A tyrosine, set in a helix among methionines and leucines, marks the site studied here on the YCII-related domain-containing protein of Ulvibacterium marinum. Beside this largely hydrophobic helix lie several strands and a loop rich in charged residues. The binder is a miniprotein of 71 residues. All structures and binding outcomes described here are computed predictions, not experimental measurements.

Target sequence: MGTKSVPIILLILFFIKPRLKNIKMEFILIVKSKGVEPTSQDMQKLLQNYTPWMQLYTDSGNYVAGSPFRKDGALLTKKGECSLNGNFLKGANLITGYIHLVAESLDAAIQITNECPLLEFNTIVVMPILEMK

Starting binder sequence: SELERREAELLREAQREFAEFLRNGYKLSPEFAAEVGGIDPSGLSDTAAARLFLERYRRKVQRLREEAAAQ

Co-folded model of the target and the binder:
């Protein structure tokens, strides 16, 4: 019975390669409206530019997930005070969605975000997620 | 390559579905509505709606690539 083996060099490269990128921080990008809706032409440009950005950073492993938010959220300011139906989420500073990034540092996350076409019509807050070891 | 052709086809489908969504009163297909828990997308901005369709495309591409790698 012969042994089925992967060459040790390939196993070393497999484990070393991921470990060289093993220093990772996680970030939540909070996408906020600037209060101005794009025109149809602006939307076409956004779609053309956003897809390559999203795919580039998905392929690199930086872009983990993202989604827009529903508008039917709630605001709680203290116990017993809840505002429903999302009317408080209108206009500028409306939180419209999130992106989950992984990057080596805050500076790296900022550089990725600076390339994001959403910045034309949105403000994006980059928040590092506290890592607990 | 065949994988690249299929990915390009998925992108065109997402673009067509988004254009139809905008044209037909912000209505998702029944399949898509089920994927997102039956949300009412009428309150989404166009930017947010575009992100919804493109994120779905990204997930389909990732699934396609994972399936190809497993063969």
């Amino acid at each position: 019975m012969g042994t089925k083996s992967v060459p040790i060099i390939l196993l070393i490269l497999f484990f070393i390669k991921p470990r060289l990128k093993n220093i990772k921080m996680e970030f939540i990008l909070i996408v906020k409206s600037k209060g101005v809706e794009p025109t149809s032409q602006d939307m076409q440009k956004l779609l053309q530019n956003y897809t390559p950005w999203m795919q580039l950073y998905t392929d690199s492993g930086n872009y983990v997930a993202g989604s827009p938010f529903r508008k039917d959220g709630a605001l709680l300011t203290k116990k017993g005070e809840c505002s429903l139906n999302g009317n408080f989420l209108k206009g500028a500073n409306l939180i419209t969605g999130y992106i989950h990034l992984v990057a080596e540092s805050l500076d790296a996350a900022i550089q990725i975000t600076n390339e994001c076409p959403l910045l034309e019509f949105n403000t994006i807050v980059v928040m590092p997620i506290l890592e607990m070891k | 390559s065949e994988l690249e052709r299929r990915e390009a086809e998925l992108l065109r489908e997402a673009q067509r579905e988004f254009a139809e969504f905008l044209r037909n009163g912000y209505k998702l297909s029944p399949e898509f509505a089920a994927e997102v828990g039956g949300i009412d997308p009428s309150g989404l901005s166009d930017t947010a709606a575009a992100r919804l369709f493109l994120e779905r495309y990204r997930r389909k591409v990732q699934r396609l690539r994972e399936e190809a790698a497993a063969q």

In the starting model, helix 3 of the binder supplies most of the interface. Its Leu54 rests against target Leu47, Tyr50 and Met54, its Arg51 reaches the strands, and its Glu55, Arg58 and Arg65 make polar contacts. Helix 1 adds packing through Leu11 and Phe18, while binder Ile39, in a loop, lies against target Arg70. Each mutant carries one new mutation and is compared with the running best, initially the starting design.

Gln15Glu, in binder helix 1, makes predicted binding weaker. The glutamine has no consistent contact with the target, and with glutamate the complex cannot be modelled in a reliable orientation. The mutation adds a negative charge with little change in shape, but the contacts do not explain the loss.

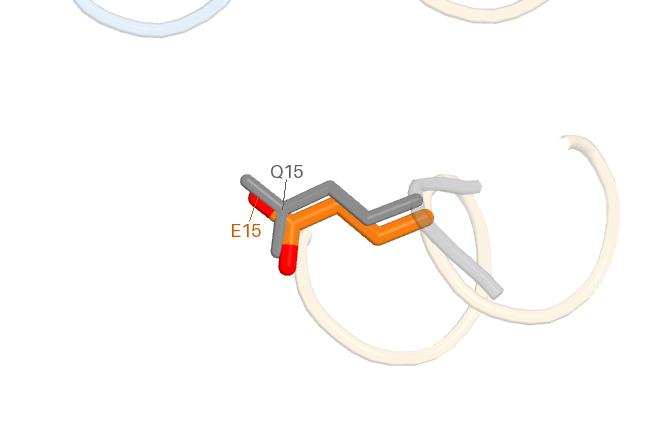
Binder Gln15Glu, with the old side chain in gray and the new one in orange; target residues, blue in the close-ups, are too distant to be drawn here. Each close-up shows one of several predicted models, with close polar atoms joined by dashes; the discussion ignores those that don't recur across predictions.

With Arg65Ala, toward the end of binder helix 3, predicted binding is weaker. The arginine forms a salt bridge with target Asp59, which alanine has neither the reach nor the charge to make, and the mutant has no dependable placement on the target. The charge pair probably helps to secure this end of the helix.

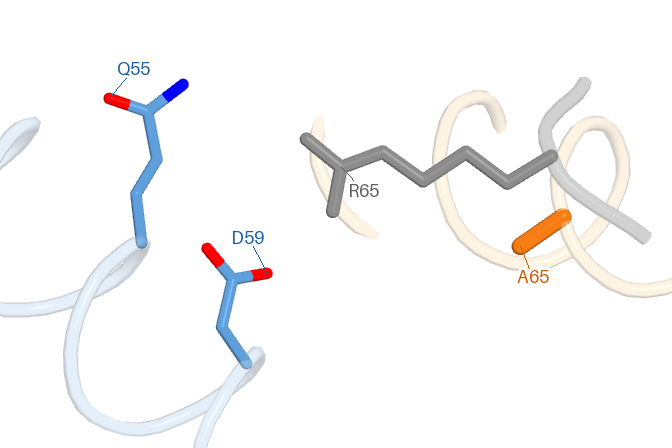
Binder Arg65Ala with target Gln55 and Asp59.

Ser45Lys, in the binder loop leading into helix 3, gives weaker predicted binding. The serine makes no lasting contact with the target, and the lysine mutant's binding mode is uncertain. No lost contact accounts for this, although a long, charged side chain may suit the entry to the helix less well than a small polar one.

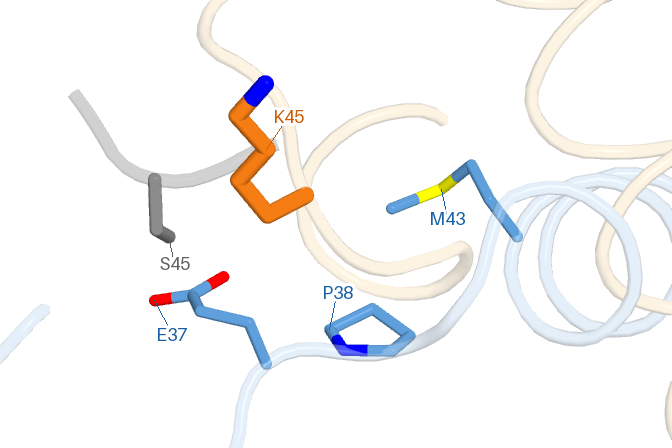
Binder Ser45Lys laid onto the earlier design's pose, with target Glu37, Pro38 and Met43.

Arg59Gln, in binder helix 3, leaves predicted binding about the same. The arginine only grazes target Gly66, and the glutamine has no regular partner on the target. The positive charge here appears dispensable, and the starting design remains the running best.

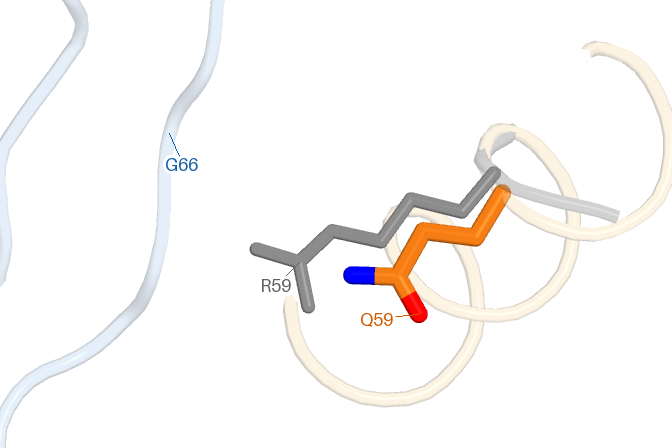
Binder Arg59Gln with target Gly66.

For Ala48Tyr, early in binder helix 3, the prediction is weaker binding. The alanine just brushes target Pro68, whereas the tyrosine mutant yields no trustworthy arrangement of the two chains. A plausible reading is that the helix passes too close to the target here to accommodate an aromatic ring.

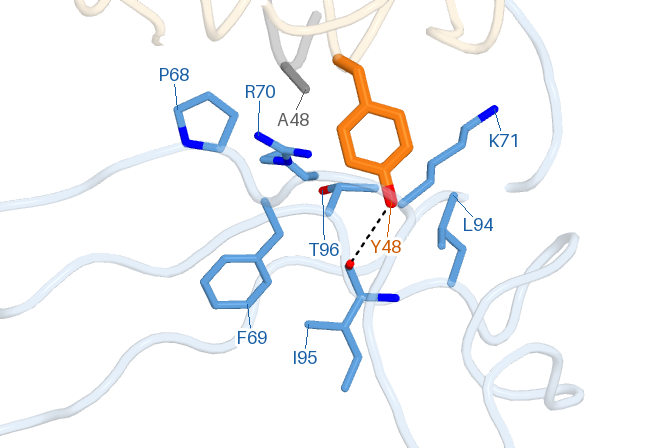
Binder Ala48Tyr with target residues including Pro68, Phe69, Arg70 and Thr96.

Ser45Glu returns to the binder loop and weakens predicted binding. As with lysine, a serine without a stable target contact is replaced and the orientation of the complex becomes unclear. Since both charges fare poorly, the sign of the charge is an unlikely explanation. Side-chain size or a role for serine in shaping the loop would fit both mutants, though the contacts establish neither.

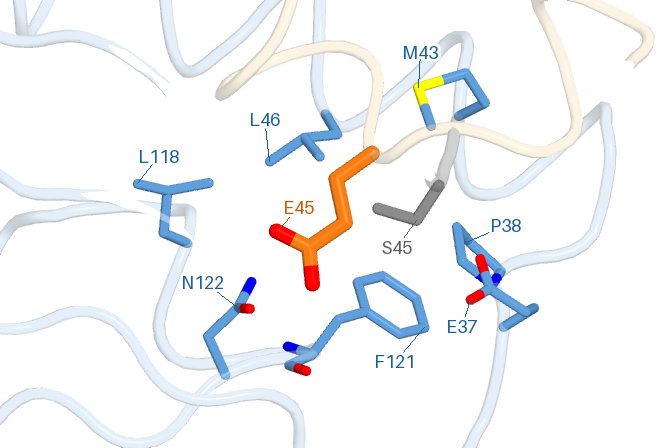
Binder Ser45Glu laid onto the earlier design's pose, with target residues including Glu37, Pro38, Met43 and Leu46.

Predicted binding is weaker with Arg58Phe, in binder helix 3. The arginine lies along target Met54, Thr58 and Tyr63 and donates a hydrogen bond to the backbone of target Val64. Phenylalanine offers a hydrophobic surface but cannot make that bond, and this mutant is not placed with any confidence. The position seems to suit a flexible side chain that combines a nonpolar stem with a polar tip.

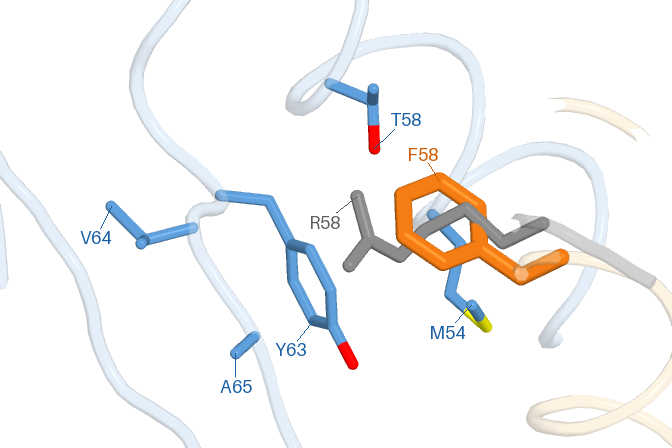
Binder Arg58Phe with target Met54, Thr58, Tyr63, Val64 and Ala65.

Leu44Phe, in the binder loop, leads to weaker predicted binding. The leucine makes only glancing contact with target Phe69 and Lys71, and the phenylalanine mutant does not settle into a well-defined complex. The larger, stiffer ring may disturb the loop, but such faint starting contacts leave the cause open.

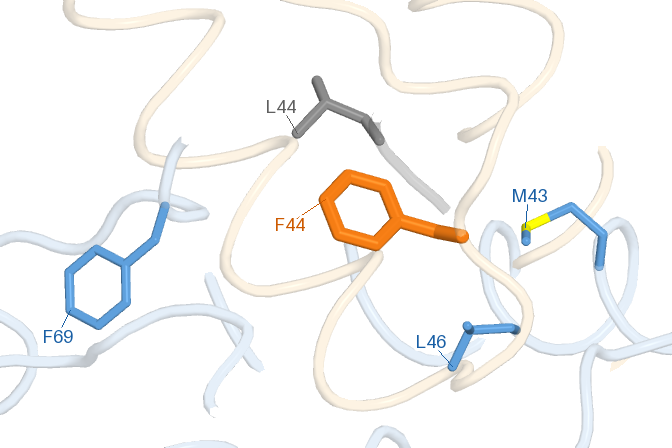
Binder Leu44Phe laid onto the earlier design's pose, with target Met43, Leu46 and Phe69.

Ala50Met, in binder helix 3, makes predicted binding much stronger. The alanine scarcely reaches target Met43 and Leu47, while methionine packs against both and extends to target Leu46 and Tyr50. These residues form a hydrophobic patch on the target helix, and a flexible, nonpolar side chain probably fills space there that alanine leaves empty. This mutant becomes the running best.

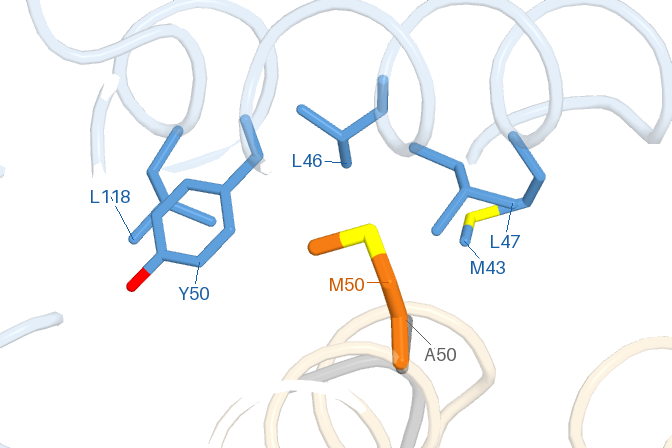
Binder Ala50Met with target Met43, Leu46, Leu47, Tyr50 and Leu118.

On that background, Glu55Asp in binder helix 3 results in weaker predicted binding. Aspartate keeps the glutamate's hydrogen bond to target Tyr63 and its packing against target Gly66, and binder Tyr57 even gains a hydrogen bond to target Gln55. The contacts therefore do not explain the outcome. The shorter side chain may reach its partner with poorer geometry, and aspartate generally favors helices less than glutamate does. Glu55 is retained.

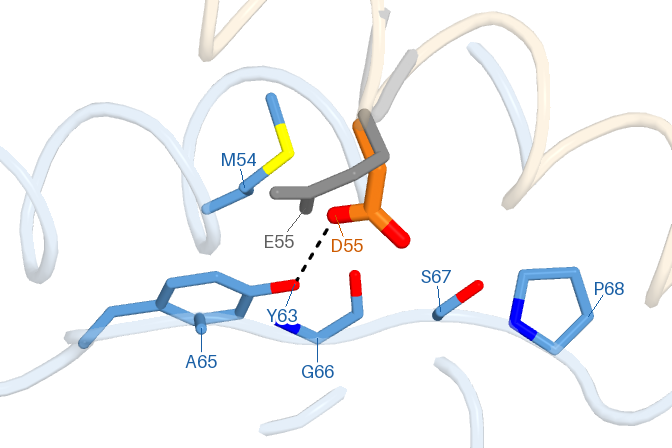
Binder Glu55Asp with target residues including Tyr63, Gly66 and Pro68.

Stronger binding is predicted for Leu54Ala, in the middle of binder helix 3. The alanine still meets target Tyr50 and Met54 but gives up the leucine's contact with target Leu47, and binder Arg58 stops packing against target Thr58. Meanwhile, helix 1 engages more of the target, with binder Phe18 reaching target Gln44 and binder Leu22 reaching target Ser40 and Gln44. With binder Met50 already covering target Leu47, the smaller residue may let the binder seat more closely. The mutation is tested only alongside Ala50Met, and the two together now define the running best.

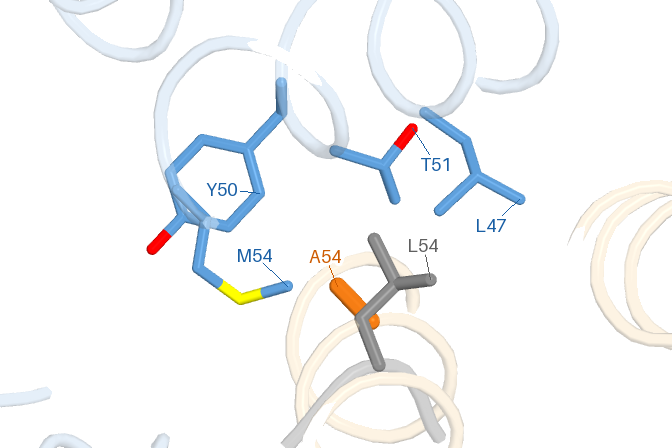
Binder Leu54Ala with target Leu47, Tyr50, Thr51 and Met54.

Arg51Trp, in binder helix 3, weakens predicted binding. In the running best, the arginine packs against target Tyr50, Ser67, Pro68, Ile99 and Leu118, and hydrogen bonds to target Tyr50 and the backbone of target Tyr98. Tryptophan keeps that packing and the bond to Tyr50 and spreads onto target Val31, Thr96, Gly97 and Tyr98, but loses the backbone bond. Nearby, binder Thr47 gives up its hydrogen bond and packing with target Asn122 and meets target Thr96. The rigid ring may fit only by shifting the start of the helix, so that broader contact brings no benefit.

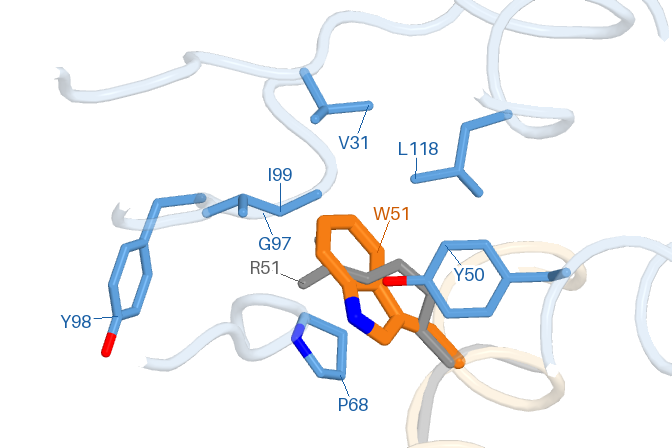
Binder Arg51Trp with target residues including Val31, Tyr50, Pro68, Tyr98 and Leu118.

After Ala14Met, in binder helix 1, predicted binding is essentially unchanged. The alanine is barely in reach of target Leu47, whereas methionine packs against target Leu47 and Thr51. Binder Arg58 regains its packing on target Thr58, but binder Tyr57 loses contact with target Met54. These gains and losses may offset one another, and the mutation is not carried forward.

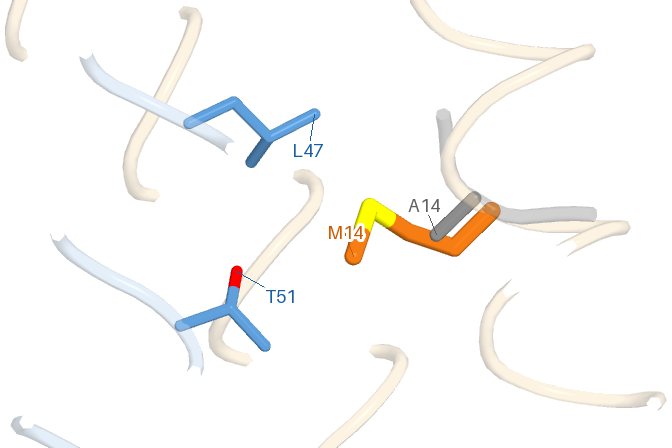
Binder Ala14Met with target Leu47 and Thr51.

Arg51Met, in binder helix 3, has little effect on predicted binding. Methionine lacks the arginine's hydrogen bonds to target Tyr50 and Tyr98, but retains contact with target Pro68 and Leu118 and adds target Val31 and Gly97. Contacts shift elsewhere too: binder Ala19 replaces Leu22 against target Gln44, and binder Gly43 loses a backbone hydrogen bond with target Lys71. Neither the charge nor the hydrogen bonds of Arg51 thus appear essential, provided a flexible, nonpolar chain occupies the pocket. The running best keeps arginine.

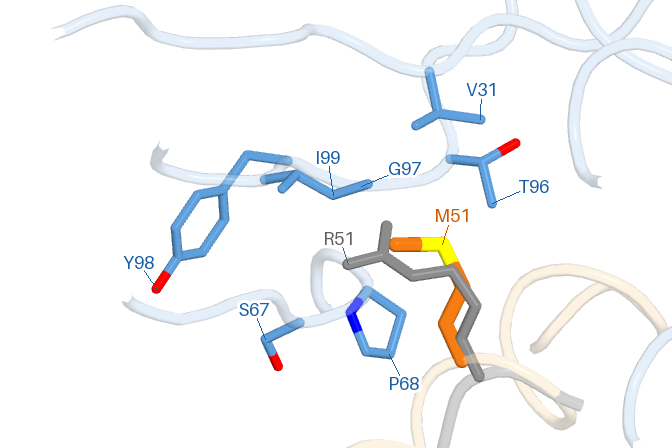
Binder Arg51Met with target residues including Val31, Pro68, Gly97 and Tyr98.

With Arg51Glu, at the same binder position, predicted binding is much weaker. Of the arginine's contacts, glutamate preserves only the packing against target Pro68 and Leu118. Further along the helix, binder Arg58 loses its hydrogen bonds to target Thr58 and the Val64 backbone. Because methionine is tolerated, loss of the positive charge alone is unlikely to be the cause. More probably, a shorter chain ending in a carboxylate is costly to bury among nonpolar side chains and backbone carbonyls.

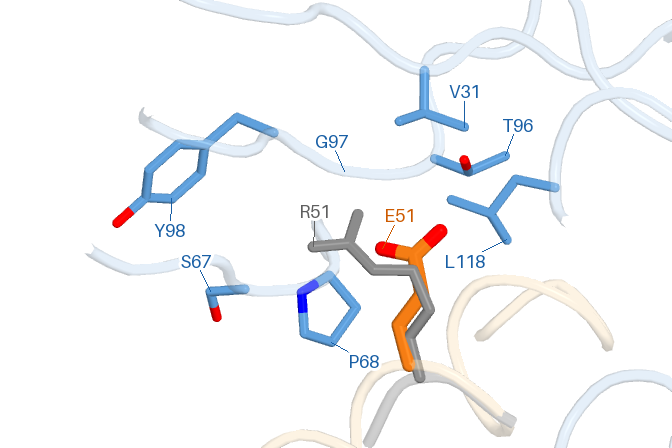
Binder Arg51Glu with target residues including Val31, Pro68, Tyr98 and Leu118.

Gly43Leu, in the binder loop, strengthens predicted binding. The glycine contributes a backbone-to-backbone hydrogen bond with target Lys71. Leucine preserves it and adds packing against target Arg70 and Asp72, while binder Tyr57 loses its contact with target Met54. Even charged residues have nonpolar carbons against which a leucine can rest, and the added side chain may also steady the loop. This mutant becomes the running best.

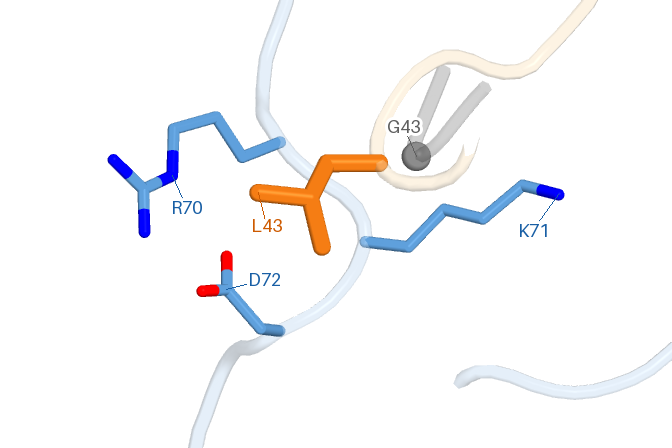
Binder Gly43Leu with target Arg70, Lys71 and Asp72.

The best design overall combines Gly43Leu, Ala50Met and Leu54Ala. Its predicted binding is much stronger than that of the starting design, and its interface is modelled with confidence.

Final binder sequence: SELERREAELLREAQREFAEFLRNGYKLSPEFAAEVGGIDPSLLSDTAAMRLFAERYRRKVQRLREEAAAQ

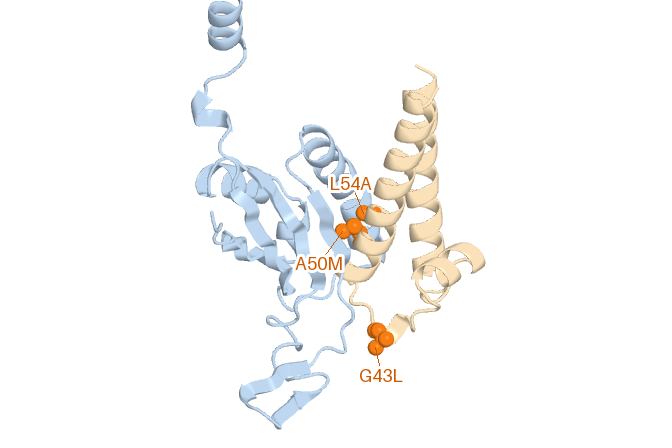
The whole final complex, with the target in pale blue, the binder in pale orange and the side chains that differ from the start as orange spheres.

Against this target, the predictions favor a binder helix that covers the hydrophobic patch of target Met43, Leu46, Leu47 and Tyr50. Binder position 50 does this well with methionine, and position 54 is then better as a small alanine facing target Tyr50 and Met54, with binder Phe18 and Leu22 packing alongside. Binder position 51 calls for a long, flexible side chain, arginine or methionine, in the pocket by target Pro68 and Leu118. The favored polar anchors are binder Glu55 for target Tyr63, binder Arg58 for the target Val64 backbone, and binder Arg65 for target Asp59. At binder position 43, leucine adds packing to a backbone pairing with the target loop around Lys71.

Binder positions 14 and 59 tolerate the mutations tried without a predicted gain. The predictions disfavor glutamate at binder position 51 most strongly, and also argue against aromatic replacements at 44, 48, 51 and 58, lysine or glutamate at 45, glutamate at 15, and shortening the anchors at 55 and 65.